The binder covers a surface on a DUF1990 domain-containing protein from Corynebacterium, made of an exposed β-strand, a neighbouring helix and the loops around them. The design is a 91-residue minibinder. Nothing here is measured: every structure and every effect on binding is a computational prediction.

Target sequence: MINYPPHLKLTTLDLAKGSRSHLVSPWRVLDESRVLGHGRQTFARASEKLLCWQVHEEAGMKVTAHEGWVELKCGPTTNECDILLIDAQPAHTIMVYGTRARHLASGEEAFIISIDSHDTVTGRCVAFSQPNHWITTLGAPAARWAQRRITQRYLAAMARQ

Starting binder: MNYEDVKELARAVKRKDRKKTRKLFKKALKKKKSSATVPIAVVAALLAPSTGAGFKIYFDDNNIKIEPTGSASDDASFIFKLFSEALLEDN

Predicted complex (target, then binder):
Amino acid sequence: MINYPPHLKLTTLDLAKGSRSHLVSPWRVLDESRVLGHGRQTFARASEKLLCWQVHEEAGMKVTAHEGWVELKCGPTTNECDILLIDAQPAHTIMVYGTRARHLASGEEAFIISIDSHDTVTGRCVAFSQPNHWITTLGAPAARWAQRRITQRYLAAMARQ
Amino acid sequence: MNYEDVKELARAVKRKDRKKTRKLFKKALKKKKSSATVPIAVVAALLAPSTGAGFKIYFDDNNIKIEPTGSASDDASFIFKLFSEALLEDN
Repeated sequence: MINYPPHLKLTTLDLAKGSRSHLVSPWRVLDESRVLGHGRQTFARASEKLLCWQVHEEAGMKVTAHEGWVELKCGPTTNECDILLIDAQPAHTIMVYGTRARHLASGEEAFIISIDSHDTVTGRCVAFSQPNHWITTLGAPAARWAQRRITQRYLAAMARQ
Repeated sequence: MNYEDVKELARAVKRKDRKKTRKLFKKALKKKKSSATVPIAVVAALLAPSTGAGFKIYFDDNNIKIEPTGSASDDASFIFKLFSEALLEDN
């Protein structure tokens, strides 16, 4: 079970569409993109890497996958996340997960790989998160920096052959 | 399920190899704690670019819902039918 209000489930997808959301303080949003390359083989490779957790492993995580949830270990931190949606279509591949256990933070992240009519393949990470504890509230600038770092690692992994 | 196992399953589905696809689904489903759900979702994702069909898989605490989307295709119907059969035959 996710550790944030259920009515916010899949709000990352609304954010990806440019829709206004009901996210108020202290929820913070991250939305970063990268061109991964061109063509159907690039799209298929990046999609395979995402759904097999290779993107996360190449970003430096130890991944333990279970039915409908995943354990992600990165340095001293361990996050347990519920998988919320896998959306596999001819022009996009999306995976969404949200934090499941009581942590110092709560959040949801959507990973989007898309190919447009010009065969340009784009990777995108859209996330919202908040601290759950006064300690993580005080450390929020460092936590946002670390989240941006990790997100750039995801995007680089999507692009790497 | 590892990357090479996913590729083998995807190839079997593209060939419409009913026997091999059924065996691979049953093999994945015999793993405890239903880790087979993620491999099936990955196969659906790998087939979507080449088939014109798609899938959405919603995860709930008590349910996993698989919805075929996009234009109907033989590959999507083939996967959905065999997955449903494997679930019904499991115990």

At the start, the binder's first strand pairs with the target strand around Leu84 to Ala88, while its third helix rests against target Leu51, Ile86 and Ala88. Every mutation is in the binder. Each mutant is compared with the parent sequence, meaning the best design so far.

## Position 57

Q: Ile57, in the first strand, makes a backbone hydrogen bond with target Ile86. What does p.Ile57Leu do?

A: Predicted binding is unchanged. Leucine keeps the bond and also packs against Ile86, but such similar hydrophobic side chains appear interchangeable here. The parent sequence stays.

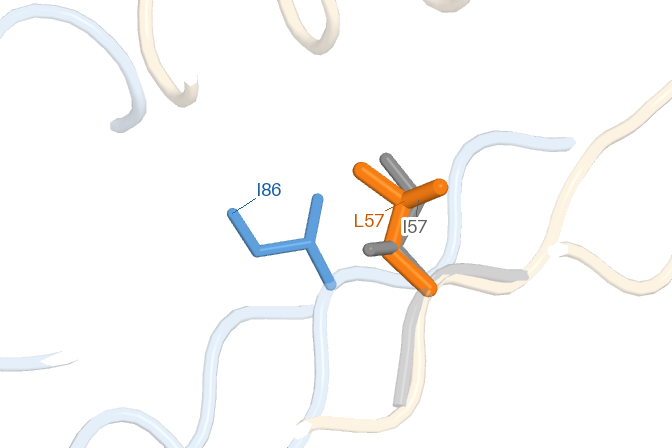
Close-up of p.Ile57Leu and target Ile86, with the old side chain gray, the new one orange and target residues blue. Only one of the repeated predictions is pictured each time, with dashes for its possible hydrogen bonds; the discussion ignores those that don't recur across predictions.

## Position 64

Q: Ile64, in the second strand, lies against target Glu67. How does the shorter side chain of p.Ile64Val fare?

A: It makes no real difference to predicted binding and is not kept. Valine loses that contact, which is probably peripheral, while binder Val42 gains one with target Cys52.

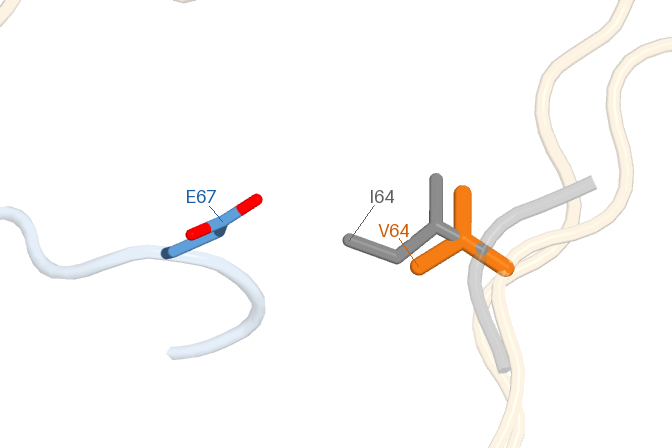
The p.Ile64Val site with target Glu67.

## Position 69

Q: Loop residue Thr69 hydrogen-bonds to target Gln89. What follows from p.Thr69Ser?

A: Predicted binding holds steady, and so does the parent sequence. Serine retains both the hydroxyl and the bond, suggesting that threonine's methyl group contributes little.

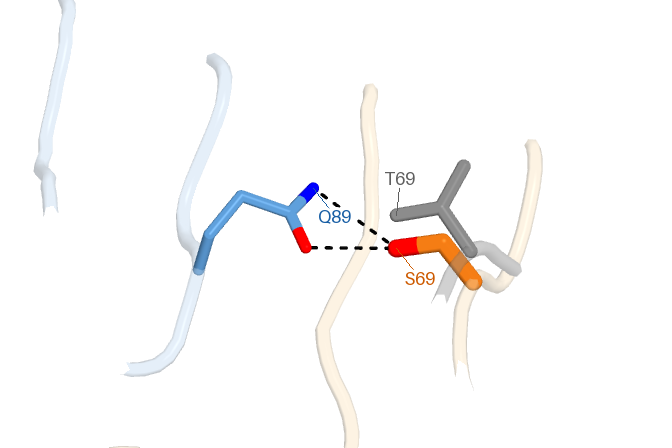
Close-up of p.Thr69Ser beside target Gln89.

## Position 56

Q: Lys56, in the first strand, packs against target Asp87. What happens with p.Lys56Asn?

A: Predicted binding is reduced, and the mutant is dropped. The model cannot place this binder reliably, so its contacts are unknown. Losing a positive charge beside aspartate may matter, as may asparagine's weaker preference for strands.

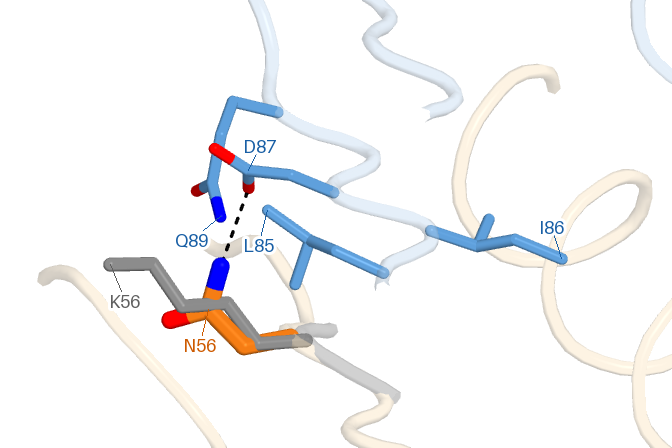
The p.Lys56Asn site with target Leu85, Ile86, Asp87 and Gln89.

## Position 44

Q: Ala44, in the third helix, only grazes target Ala88. What is the effect of p.Ala44Met?

A: Predicted binding is unchanged, so alanine stays. Methionine also just grazes Ala88; its flexible chain presumably finds room without adding useful packing.

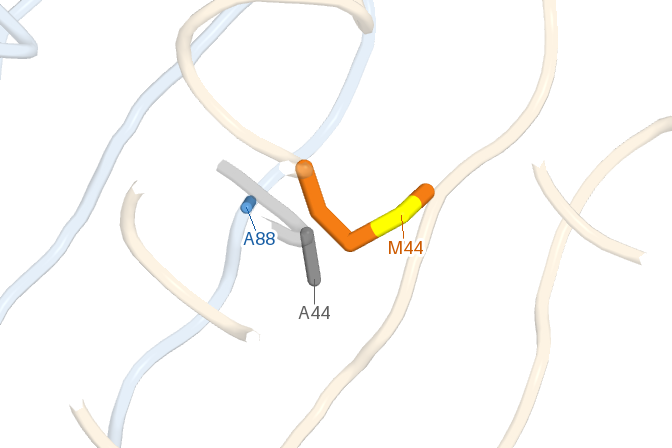
Close-up of p.Ala44Met near target Ala88.

## Position 36

Q: Ala36, at the start of the third helix, has no consistent contact with the target. What does p.Ala36Asn do?

A: Predicted binding is greatly improved, and this becomes the parent sequence. Asparagine has no consistent contact in this mutant either, so contacts do not explain the gain. It often suits the beginning of a helix and may steady the local backbone.

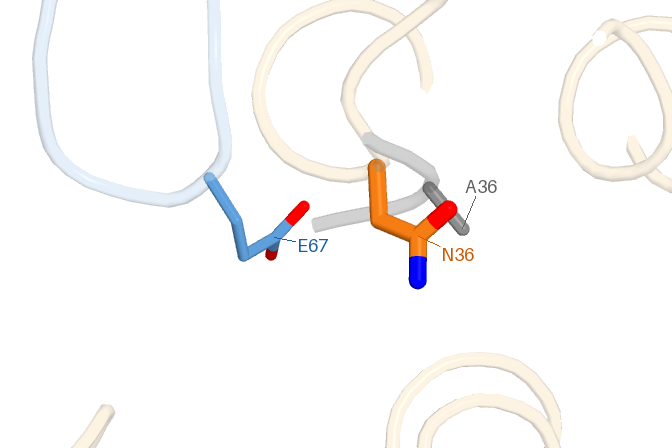
The p.Ala36Asn site with target Glu67.

## Position 49

Q: Pro49, in the third helix, touches target Arg40, Phe43 and Pro90. How does p.Pro49Gln compare?

A: The mutation improves predicted binding and is carried forward. Glutamine packs against target Phe43 and Ala44. Elsewhere, binder Ser35 meets target Ala65, and binder Ile64 leaves target Glu67. Replacing proline restores a backbone hydrogen-bond donor, which may let the helix settle better.

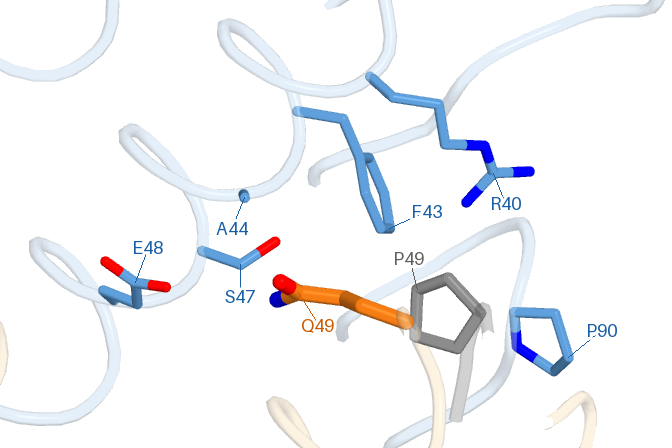
Close-up of p.Pro49Gln with target Arg40, Phe43, Ala44 and Pro90 among the surrounding residues.

## Position 55

Q: Phe55, in the first strand, pairs through its backbone with target Ala88. What comes of p.Phe55Val?

A: Predicted binding is reduced, so phenylalanine stays. Valine keeps the pairing and adds a backbone bond to target Gln89, but the binder shifts, and its Val6 and Ser35 leave target Glu48 and Ala65, respectively. The ring may support the binder's own packing.

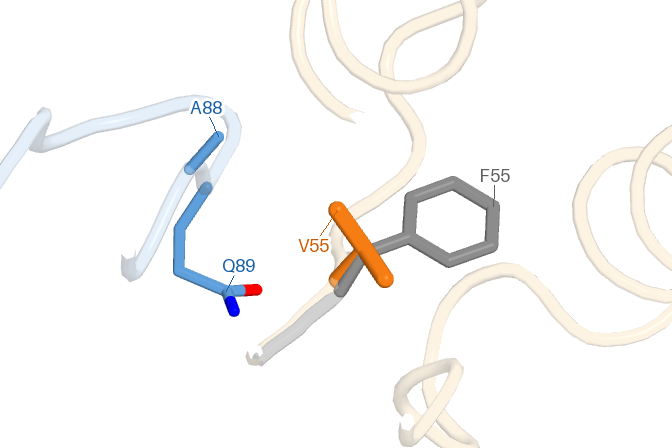
The p.Phe55Val site with target Ala88 and Gln89.

## Position 46

Q: Leu46, in the third helix, rests on target Glu48. What does p.Leu46Tyr change?

A: Predicted binding stays about level, and the mutation is not adopted. Tyrosine rests on the same glutamate, with small contact changes elsewhere. This position seems to have room for a ring but to gain nothing from it.

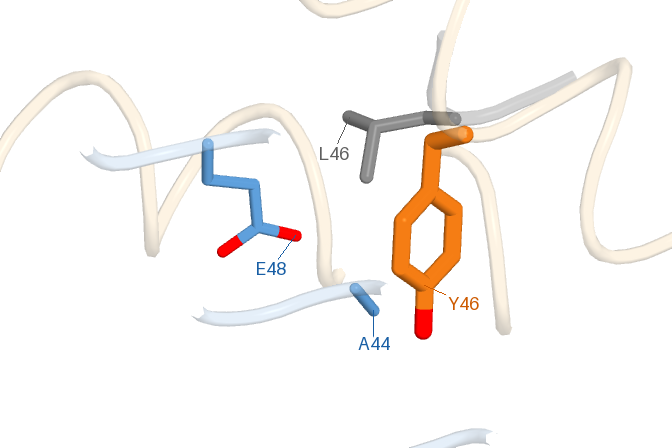
Close-up of p.Leu46Tyr with target Ala44 and Glu48.

## Position 45

Q: Ala45, in the third helix, lightly touches target Leu51 and Ala88. How does p.Ala45Ser fare?

A: Predicted binding is improved, giving a new parent sequence. Serine also brushes target Ser47 and Thr93, and binder Val42 gains packing on target Leu51. A small hydroxyl plausibly suits this partly polar spot, although no new hydrogen bond is evident.

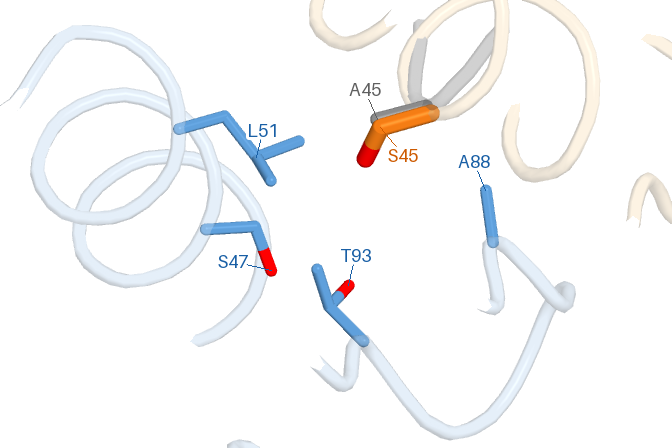
The p.Ala45Ser site with target Ser47, Leu51, Ala88 and Thr93.

## Position 44 again

Q: Binder Ala44 still just brushes target Ala88. What happens with p.Ala44Trp?

A: Predicted binding is sharply reduced, and the mutant is discarded. Tryptophan gains no real packing, while binder Tyr3 loses target Lys49, Cys52 and Gln54. Since methionine is tolerated in an earlier parent sequence, the trouble may be rigid bulk that disturbs the binder's helices.

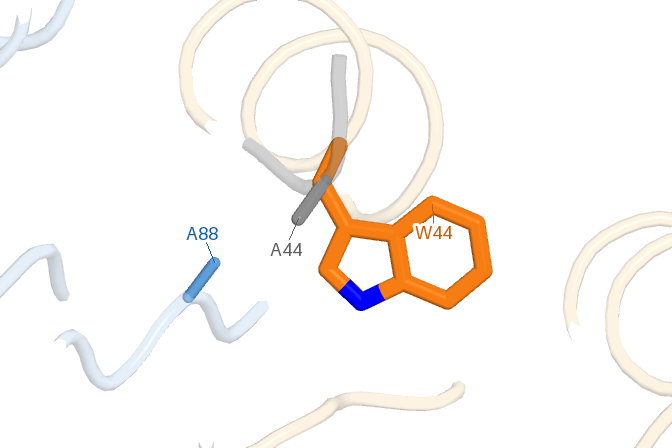
Close-up of p.Ala44Trp near target Ala88.

## Position 41

Q: Ala41, in the third helix, packs against target Leu51 and Ile86. What does p.Ala41Gly do?

A: A large reduction in predicted binding rules it out. Glycine hardly reaches either residue, and binder Tyr3 slips from its usual partners; a new salt bridge from binder Asp60 to target Lys9 does not compensate. Alanine's methyl probably both fills a hydrophobic gap and stabilizes the helix.

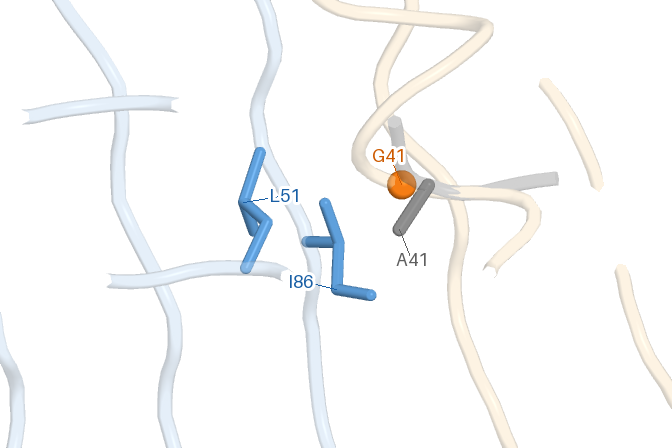
The p.Ala41Gly site with target Leu51 and Ile86.

## Position 35

Q: Loop residue Ser35 packs on target Ala65 and His66 and hydrogen-bonds to the His66 backbone. What follows from p.Ser35Thr?

A: Predicted binding is greatly reduced, so serine remains. Threonine makes no lasting target contact, and binder Tyr3 loses its hold too. The hydroxyl survives, but the added methyl may crowd the loop out of position.

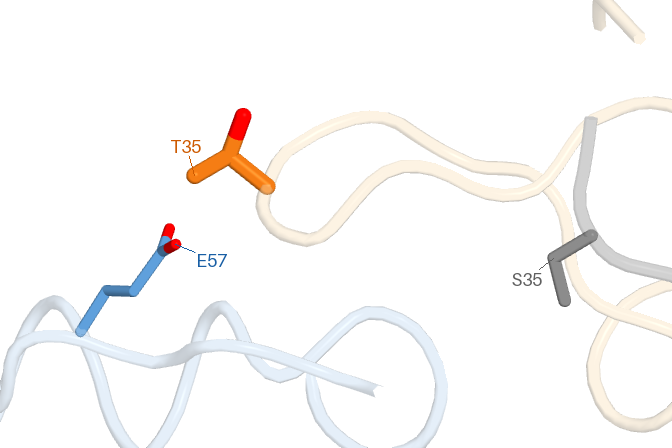
Close-up of p.Ser35Thr with target Glu57, the old binder superimposed on the new pose.

## Position 53

Q: Loop residue Ala53 skims target Gln89 and Pro90. What is the effect of p.Ala53Leu?

A: The prediction shows essentially unchanged binding, and the parent sequence stands. Leucine only skims target Ala88 and Pro90, apparently finding no pocket at this edge.

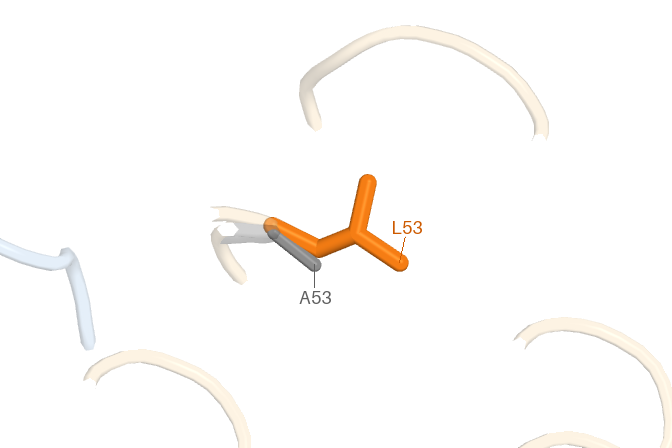
The p.Ala53Leu site, with no target residue near enough to draw.

## Position 48

Q: Ala48, in the third helix, packs against target Gln89. How does p.Ala48Asp compare?

A: Predicted binding is strongly reduced, and the mutation is left behind. Aspartate lies against target Ala44 instead, and binder Ser35 loses target His66. A charged group is probably costly to bury here, and aspartate also favors helices less than alanine does.

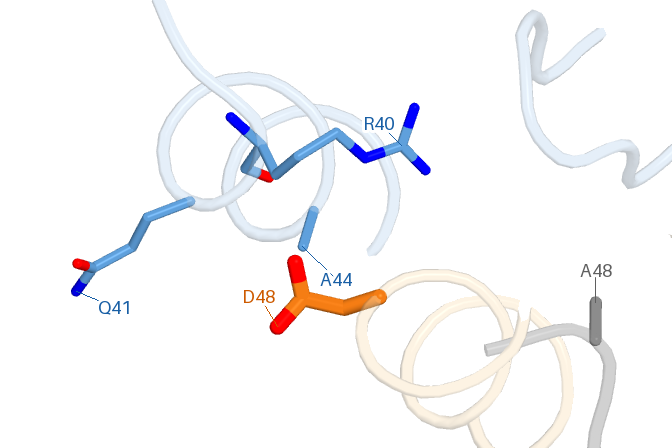
Close-up of p.Ala48Asp with target Arg40, Gln41 and Ala44, the old binder superimposed on the new pose.

## Position 55 again

Q: Phe55 still shares a backbone hydrogen bond with target Ala88. What does p.Phe55Ser do?

A: It greatly reduces predicted binding and is not kept. Like valine, serine preserves the pairing and bonds to target Gln89, yet the binder shifts and its Ser35 loses the bond to target His66. Both results suggest a need for hydrophobic bulk, which serine supplies even less than valine.

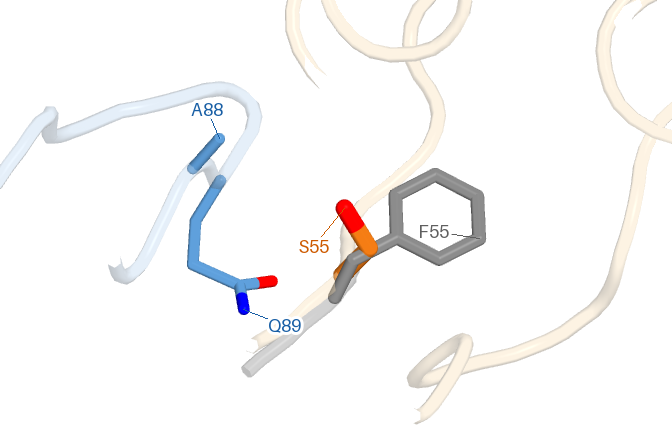
The p.Phe55Ser site with target Ala88 and Gln89.

## Position 6

Q: Val6, in the first helix, packs on target Glu48 and Cys52. What comes of p.Val6Gln?

A: Predicted binding is much reduced, so valine stays. Glutamine finds no stable partner, and nearby binder Tyr3 loses target Lys49, Cys52 and Gln54. A compact hydrophobic group likely seats this helix better than a long polar one.

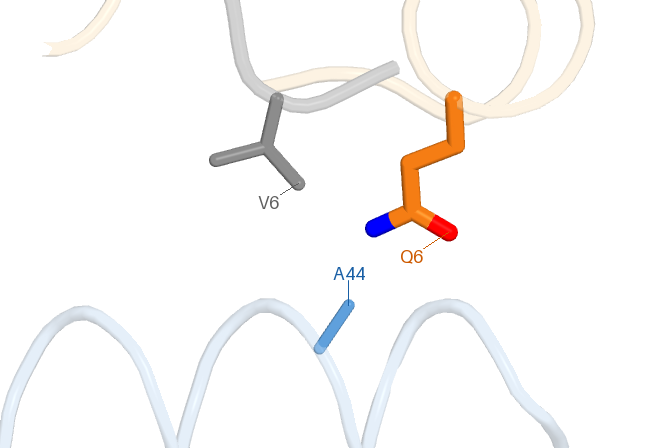
Close-up of p.Val6Gln with target Ala44, the old binder superimposed on the new pose.

## The resulting design

The best design is p.Ala36Asn/p.Ala45Ser/p.Pro49Gln. Its predicted binding is greatly improved over the start, and its interface is modelled with confidence. Here Asn36 makes a backbone hydrogen bond to target Glu67.

Final binder: MNYEDVKELARAVKRKDRKKTRKLFKKALKKKKSSNTVPIAVVASLLAQSTGAGFKIYFDDNNIKIEPTGSASDDASFIFKLFSEALLEDN

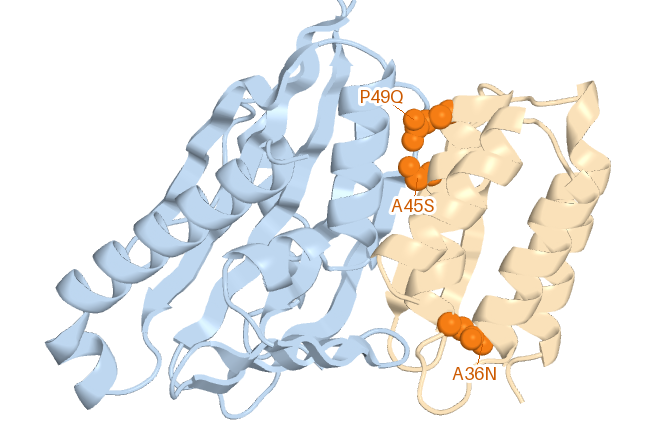
The final complex, with the target pale blue, the binder pale orange and the changed side chains as orange spheres.

## What this target wants

The predictions favor a binder strand paired with target Leu84, Ile86 and Ala88 through binder Phe59, Ile57 and Phe55. Position 55 prefers its large aromatic side chain, 56 prefers lysine to asparagine, and 57 accepts isoleucine or leucine.

Along the third helix, they favor small residues at the interface: Ala41 against target Leu51 and Ile86, Ser45 nearby, and Ala48 against target Gln89. Asn36 and Gln49 are preferred toward the helix ends. Binder Ser35 holds the target's His66 backbone, while binder Tyr3 and Val6 cover the target helix around Cys52. Tyr3 is never mutated, but several of the largest predicted losses coincide with its displacement.

Binder positions 46, 53, 64 and 69 tolerate the substitutions tried. The predictions argue against glutamine at 6, threonine at 35, glycine at 41, tryptophan at 44, aspartate at 48 and small side chains at 55.